The target is a bacterial DUF4258 domain-containing protein, possibly a single domain of it: MQIRFTRHAVQKSAVLKRHGISISRRRIIRAVEQPDLVDYTRLPLLIAQTNLDERRVLRVVYRIEKDAMVIITFYPGRKSQYEKEN

The starting binder is a 126-residue nanobody (VHH): QVQLVETGGGLVQPGGSLRLSCTASGFSVGYFPMNWVRQAPGKGLEWLSGIIPKMDYAYYADSVKGRFTISRDNAKNTLYLQMNSLQPDDTAVYFCAKAPAKLYPNRPPEIQIDYWGQGTQVTVSS

In silico complex, binder last:
């Protein structure tokens, strides 16, 4: 299955980097390919989640088109907000 | 109230086929990960297959891959398991299982079930 980024998602990586938050495309791709958690509460949007560091997770919002995962946006979040239900 | 009711179990000869049905109420099967799990006599739970919400993408345990097919019909709110080439070691109680909307893919699927059906007995014997 192919992975494709929207223009918004591409631009967000650069914007976050200017504010001291570096999240590589490789890390975003890895998050959707091998997520630690998948959140289905926002269908038809899916959220893939992986560890970012000791206190944070990376959340990647995507949708499935026929043969592709389309990355819409991504953001860091606190583990305490998203992982308490394990 | 969430309920899952399995039907279609029974006795079948080795090499035979059987289709299990699971009718859900209290939720829409298209919005949650759905699974089939079995328990053979004197054994633990064995996850067999799962299907992703809003997609026809399905996952299978190696023991049933190529022989079993999971599917769903959202209009009937029903999950199916088509079982082909059945053998005596497929004898078990088969459960329809609903997972919550947040899953840990690296953890065993059978420990991430919030609602179970009553099970239906499948017996493969000559």
């Amino acid at each position: 299955m192919q992975i494709r980024f929207t223009r918004h998602a591409v631009q967000k990586s650069a914007v976050l980097k200017r504010h001291g938050i570096s999240i590589s495309r490789r890390r975003i791709i890895r998050a959707v390919e091998q997520p630690d958690l998948v959140d289905y509460t926002r269908l038809p949007l899916l959220i893939a989640q992986t560890n970012l560091d000791e206190r944070r997770v990376l959340r990647v919002v995507y949708r499935i088109e026929k043969d592709a995962m389309v990355i819409i946006t991504f953001y860091p979040g606190r583990k305490s907000q998203y992982e308490k239900e394990n | 109230q969430v309920q899952l009711v399995e039907t279609g179990g029974g006795l079948v000869q080795p090499g035979g086929s059987l289709r299990l049905s699971c009718t859900a109420s209290g939720f829409s099967v298209g919005y949650f990960p759905m699974n089939w799990v079995r328990q053979a006599p004197g054994k633990g739970l064995e996850w067999l297959s799962g299907i992703i919400p809003k997609m026809d993408y399905a996952y299978y345990a190696d023991s049933v891959k190529g022989r079993f097919t999971i599917s769903r019909d959202n209009a009937k709110n029903t999950l199916y398991l088509q079982m082909n080439s059945l053998q005596p070691d497929d004898t078990a109680v088969y459960f329809c299982a609903k997972a919550p909307a947040k899953l840990y893919p690296n953890r065993p699927p059978e420990i991430q079930i919030d609602y179970w059906g009553q099970g239906t007995q499948v017996t493969v014997s000559s």

The site centres on a target strand, D36 to D39, and the following loop, which carries Y40 and L43. The binder's CDR3 runs alongside, with backbone hydrogen bonds from A101 to target Y40 and from L103 to target V38. Binder K102 rests against target D39, and binder Y104 and P105 against target L37. CDR1 and CDR2 gather around target Y40 and L43 and reach I64.

Residues are numbered sequentially along each chain, not by an antibody scheme. All structures and binding outcomes here are computer predictions, not measurements. Each variant is built on the best design so far, the incumbent, and compared with it.

## Variant 1: K54V

K54V in CDR2 is predicted to improve binding. The lysine lies against target L43, whereas the valine meets target Y40, L46 and I64. This largely nonpolar patch probably suits a compact hydrocarbon side chain better than a long, charged one. The variant becomes the incumbent.

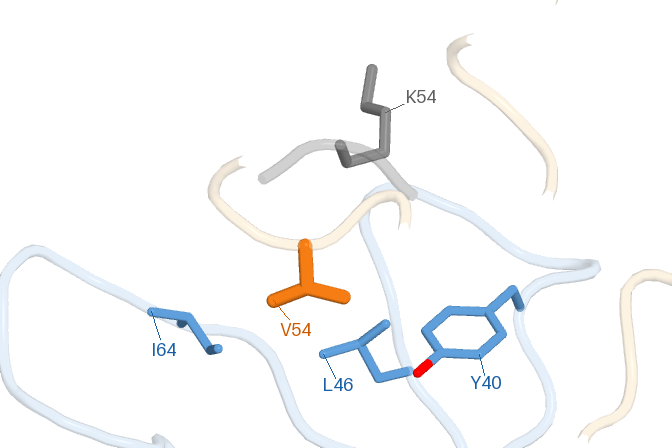
K54V with target Y40, L46 and I64, the earlier binder laid onto the new pose; in close-ups the old side chain is gray, the new one orange and the target's residues blue. In every panel, a dashed line is a polar contact in that particular model; the text counts only contacts that most of the models share.

## Variant 2: A101Y

With A101Y in CDR3, predicted binding is much weaker. The alanine sits against target Y40 and T41 while its backbone bonds to Y40. The variant cannot be placed reliably, so its contacts are unknown, but an aromatic ring may not fit where the main chains approach so closely. A101 stays.

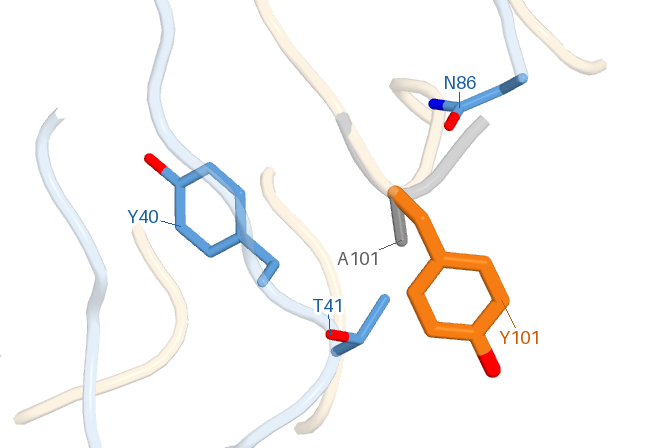
A101Y with target Y40, T41 and N86.

## Variant 3: P53F

The calculation disfavors P53F in CDR2. Proline fits against target Y40 and L43, but phenylalanine only grazes L43, and binder A101 loses its packing against target Y40. The larger ring gives less contact, suggesting that shape or loop geometry matters more here than hydrophobic bulk. The incumbent stands.

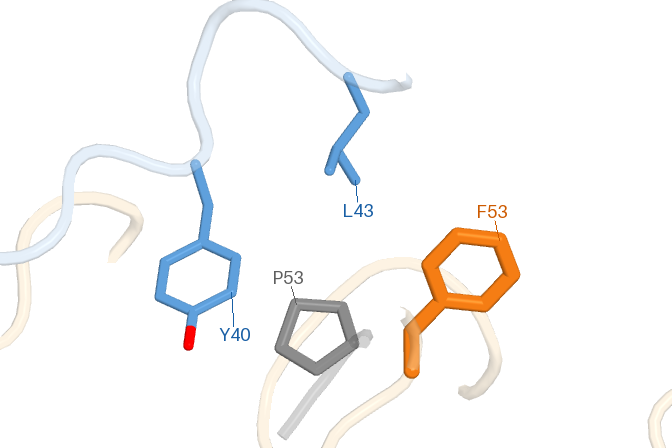
P53F beside target Y40 and L43.

## Variant 4: I52L

Predicted binding is greatly improved by I52L in CDR2. Both isomers make only marginal contact with target Y40, so the contacts do not explain the gain. Moving the branch point away from the backbone may help the loop settle. L52 is carried forward with V54.

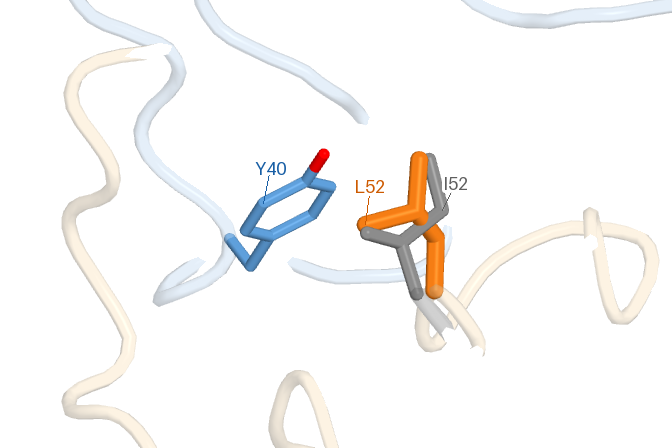
I52L near target Y40.

## Variant 5: P33L/K102H

P33L/K102H, spanning CDR1 and CDR3, sharply reduces predicted binding. In the incumbent, P33 touches target Y40, and K102 lies across target L37 and D39. The variant has no dependable pose. Either mutation could disturb its part of the interface, and neither is kept.

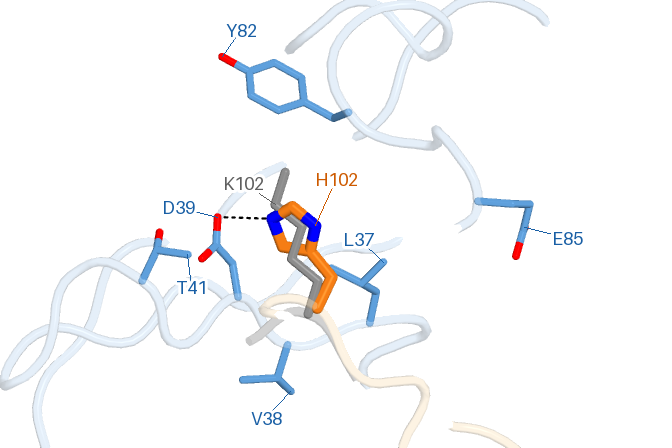
K102H with nearby target residues, including L37, D39 and Y82.

## Variant 6: L103V

L103V in CDR3 leaves predicted binding essentially unchanged. The backbone hydrogen bond to target V38 persists, as might be expected of a residue well suited to strands. Valine adds contact with target Y40, and binder P105 with target V38, without evident benefit. The incumbent keeps L103.

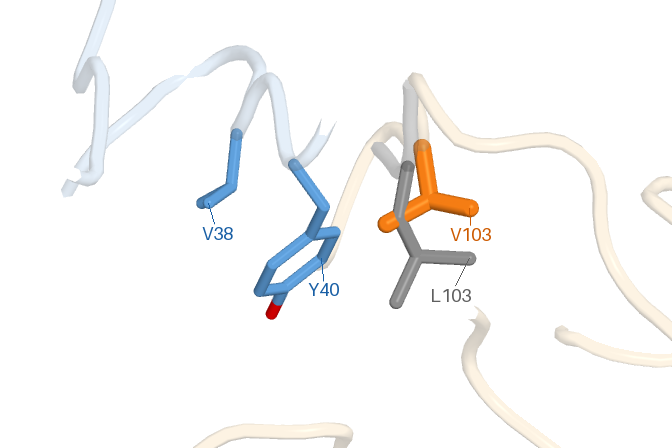
L103V alongside target V38 and Y40.

## Variant 7: K102L

Predicted binding is about the same with K102L. Leucine covers target L37 and D39 as lysine does, which suggests that lysine contributes mainly through its hydrocarbon stem and gains little from its charge. The mutation is not adopted.

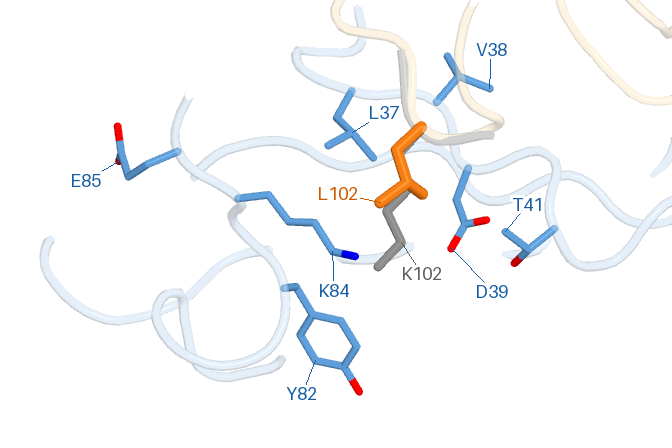
K102L among target residues including L37, D39 and Y82.

## Variant 8: K102R/L103V

With K102R/L103V, predicted binding is stronger. Arginine retains the contacts with target L37 and D39, forms a salt bridge to D39 and reaches target Y82, though it also nears the like charge of target R59. V103 preserves the backbone bond. Binder Y104 and P105 gain contact with target E83 and V38, respectively, while A101 loses its packing against target Y40.

Because L103V alone is neutral, arginine and its broad, charged guanidinium group are the likelier source of the gain, although the mutations may cooperate. Both enter the incumbent.

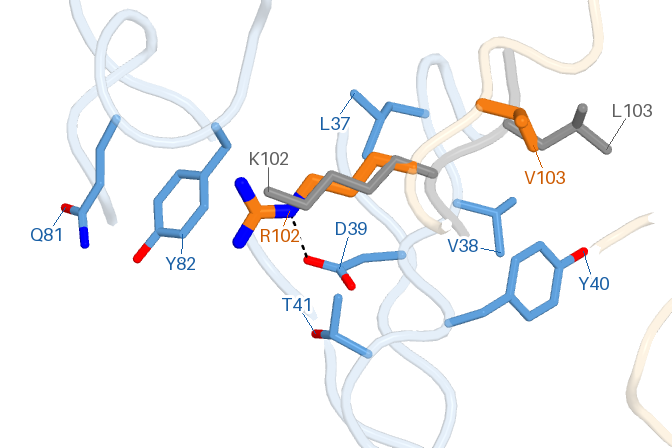
K102R/L103V with target L37 through T41, Q81 and Y82.

## Variant 9: D114S

D114S in CDR3 is predicted to impair binding severely. Neither side chain has a lasting contact with the target, yet binder R102 parts from target Y82, and binder Y104 from target E83. The aspartate may support the shape of CDR3 from within the nanobody, and it is retained.

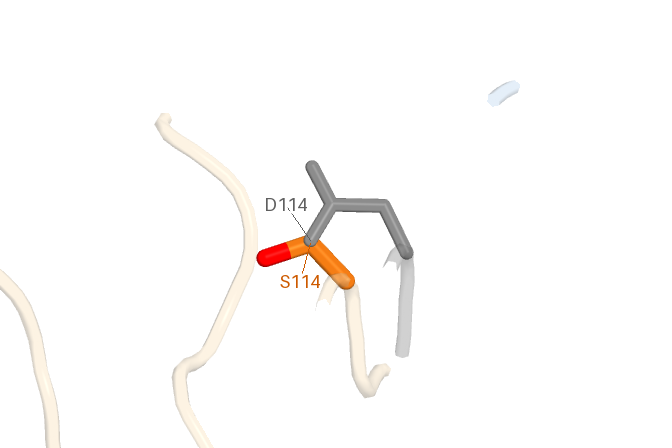
D114S, with no target residue near enough to draw.

## Variant 10: R102N/N106A

The CDR3 pair R102N/N106A is strongly disfavored by the calculation, and its bound arrangement is uncertain. Asparagine is short and neutral, so it cannot reproduce the salt bridge to target D39. Binder N106 only brushes target P35, but its replacement may also contribute to the loss. Both mutations are dropped.

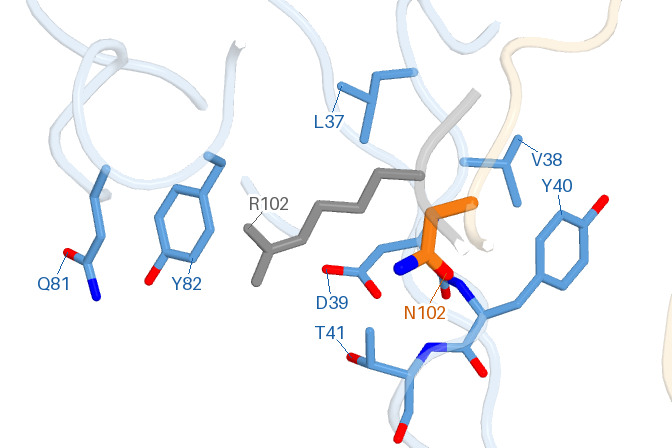
R102N, with the variant laid onto the earlier design's pose, near target residues including L37, D39 and Y82.

## Variant 11: Y104H/R107E

Y104H/R107E in CDR3 reduces predicted binding. Histidine keeps tyrosine's contact with target L37 and bonds to the backbone of target D36, but gives up target E83. Binder R102 exchanges target Y82 for a salt bridge with target E85. Position 107 does not steadily engage the target in either form. The new polar contacts apparently fail to offset the cost, which cannot be assigned to either mutation alone. The incumbent remains.

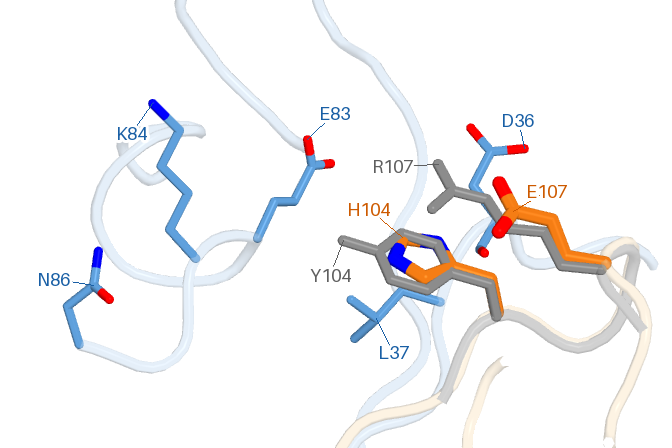
Y104H/R107E with target residues including D36, L37 and E83.

## Variant 12: E110L

With E110L in CDR3, predicted binding is effectively unchanged. Neither residue makes sustained contact with the target, and an added contact between binder P105 and target P35 brings no clear advantage. The charge seems dispensable, but the incumbent retains E110.

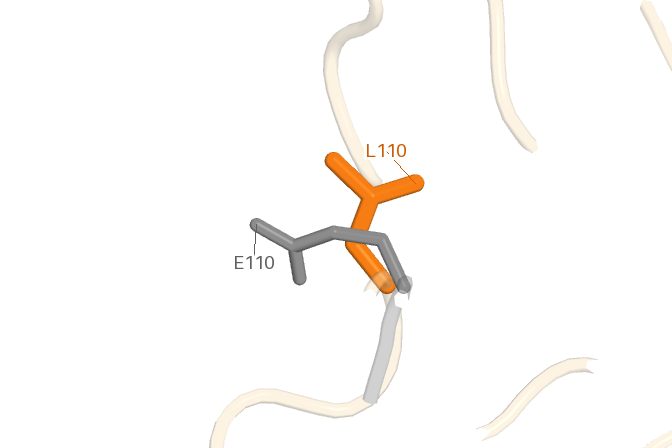
E110L, with no target residue within drawing range.

## Variant 13: A101V

A101V makes predicted binding far weaker. Valine keeps the backbone bond to target Y40 and touches target T41, but binder R102, Y104 and P105 lose target Y82, E83 and V38, respectively. Taken with A101Y, this suggests that extra bulk here displaces the neighbouring stretch of CDR3. Alanine is kept.

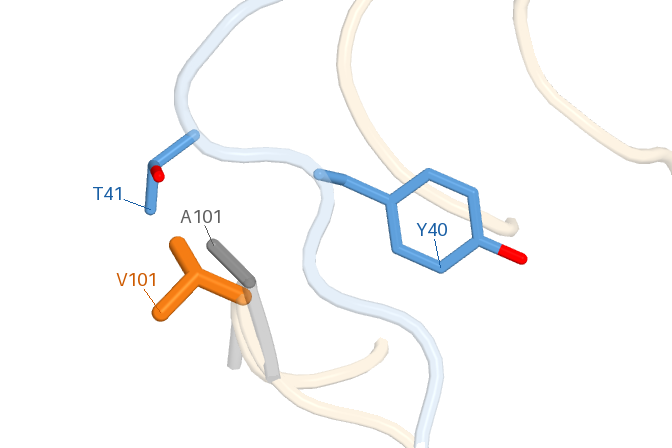
A101V next to target Y40 and T41.

## Variant 14: P53L/R102K

Predicted binding is greatly reduced by P53L/R102K. Leucine only skims target Y40 and L46, where proline rests against Y40 and L43. Lysine lacks arginine's salt bridge to target D39 and its reach to Y82, and the binder's Y104 and P105 release target E83 and V38. Restoring lysine alone would recreate variant 6, so the size of the loss suggests a further cost from P53L. Neither mutation is taken forward.

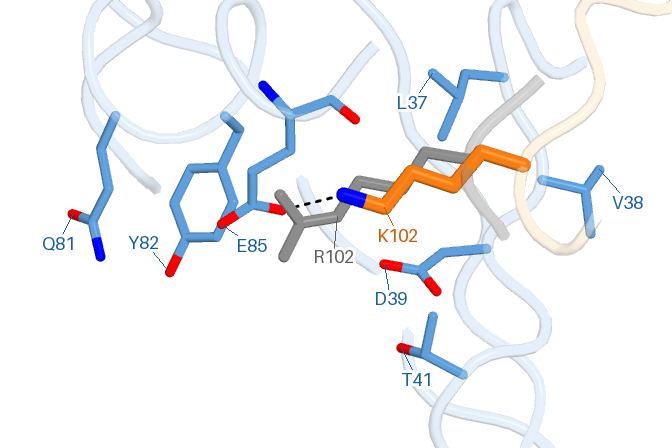
R102K with target residues including L37, D39 and Y82.

## Variant 15: P53G/P100D

The calculation strongly disfavors P53G/P100D. Glycine retains only a faint contact with target Y40, and position 100 in CDR3 has no persistent target partner before or after. The interface shifts: binder F32 meets target Y40 and L43, and binder M55 meets target M1, while binder R102 leaves target Y82 and R59, and binder Y104 leaves target E83. Removing the prolines may loosen both loops, though their effects cannot be separated. The incumbent holds.

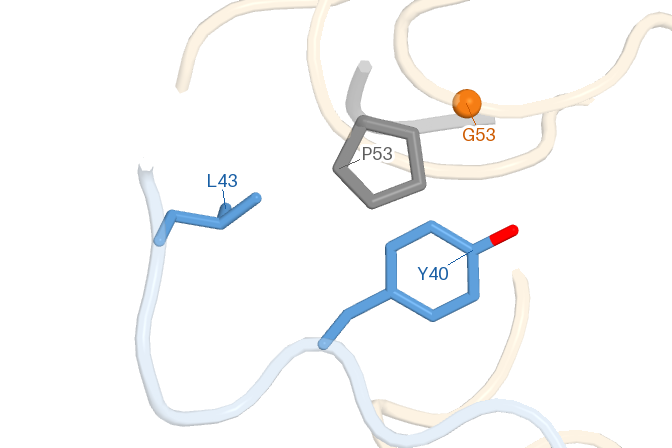
P53G beside target Y40 and L43.

## Variant 16: V103Y

V103Y is predicted to impair binding. The backbone bond to target V38 survives, and both the tyrosine and binder A101 gain packing against target Y40, but binder Y104 loses target E83. Since leucine and valine perform alike, the position may accept aliphatic side chains more easily than a large ring. V103 stays.

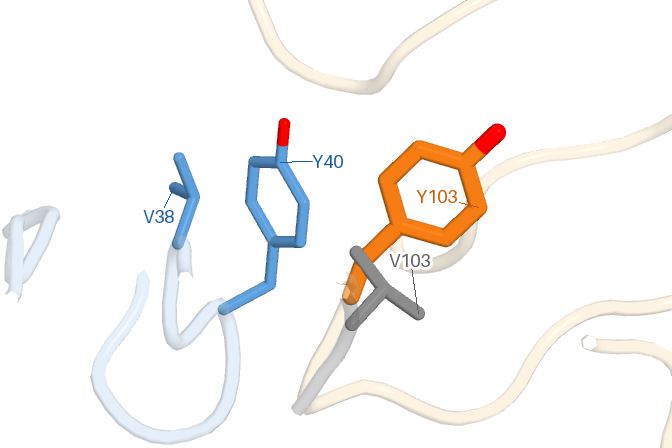
V103Y alongside target V38 and Y40.

## Variant 17: A99G

Predicted binding is weaker with A99G in CDR3. Neither residue consistently touches the target, so the contacts offer no explanation. Glycine's greater backbone freedom may make the bound loop shape more costly to adopt. A99 is retained.

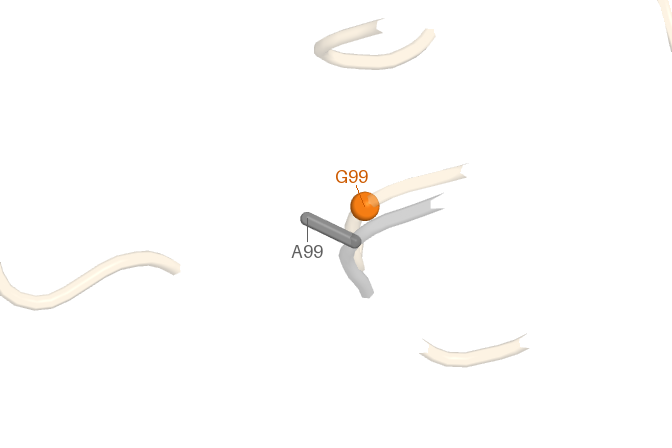
A99G, with no target residue close enough to show.

## Variant 18: R102Y/P105V

R102Y/P105V greatly reduces predicted binding. Tyrosine covers target L37, D39 and K84 but cannot form a salt bridge. Valine trades proline's contacts with target L37 and V38 for P35 and D36, including a backbone hydrogen bond to D36. Binder Y104 moves from target E83 to K84 and bonds to its backbone. Losing arginine's charge, proline's constraint or both may outweigh these new bonds, and the pair is set aside.

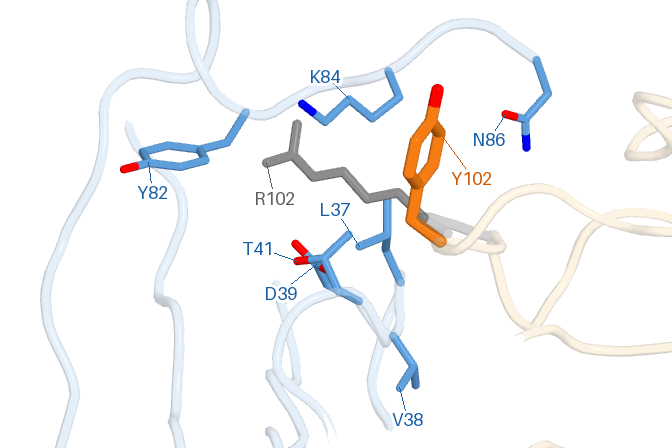
R102Y with target residues including L37, D39 and K84.

## The resulting design

The best design overall is variant 8, which carries I52L/K54V/K102R/L103V. Its predicted binding is much stronger than that of the starting nanobody, and its interface is modelled with confidence.

Its sequence is: QVQLVETGGGLVQPGGSLRLSCTASGFSVGYFPMNWVRQAPGKGLEWLSGILPVMDYAYYADSVKGRFTISRDNAKNTLYLQMNSLQPDDTAVYFCAKAPARVYPNRPPEIQIDYWGQGTQVTVSS

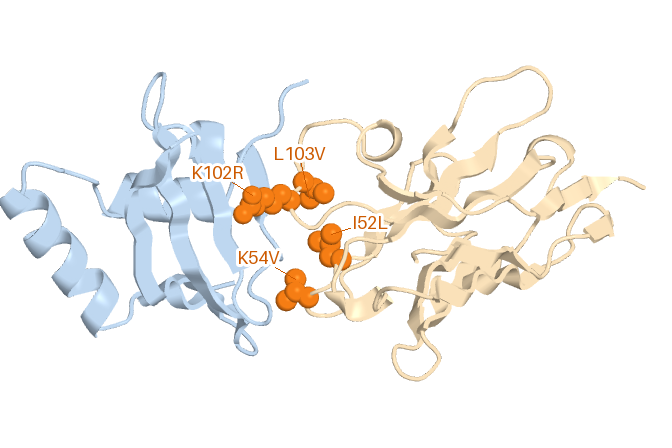
The whole final complex, with the target pale blue, the binder pale orange and side chains that differ from the start as orange spheres.

The predictions favor a CDR3 that pairs its backbone with target V38 and Y40. This works best with a small alanine at binder position 101, an arginine at 102 to bridge to target D39 and reach Y82, and an aliphatic residue at 103. Binder Y104 and P105 cover target L37, although neither is varied alone. On the neighbouring nonpolar surface of target Y40, L43, L46 and I64, the favored CDR2 has a proline at 53 and a compact hydrophobic valine at 54, with binder Y31, P33 and M55 completing the cover. Leucine is strongly preferred to isoleucine at 52 despite little direct contact.

The calculations disfavor added bulk at binder position 101, aromatic rings at 53 and 103, and every tested pair that removes R102 or a loop proline. They also favor keeping binder A99 and D114, which may shape CDR3 without steadily touching the target.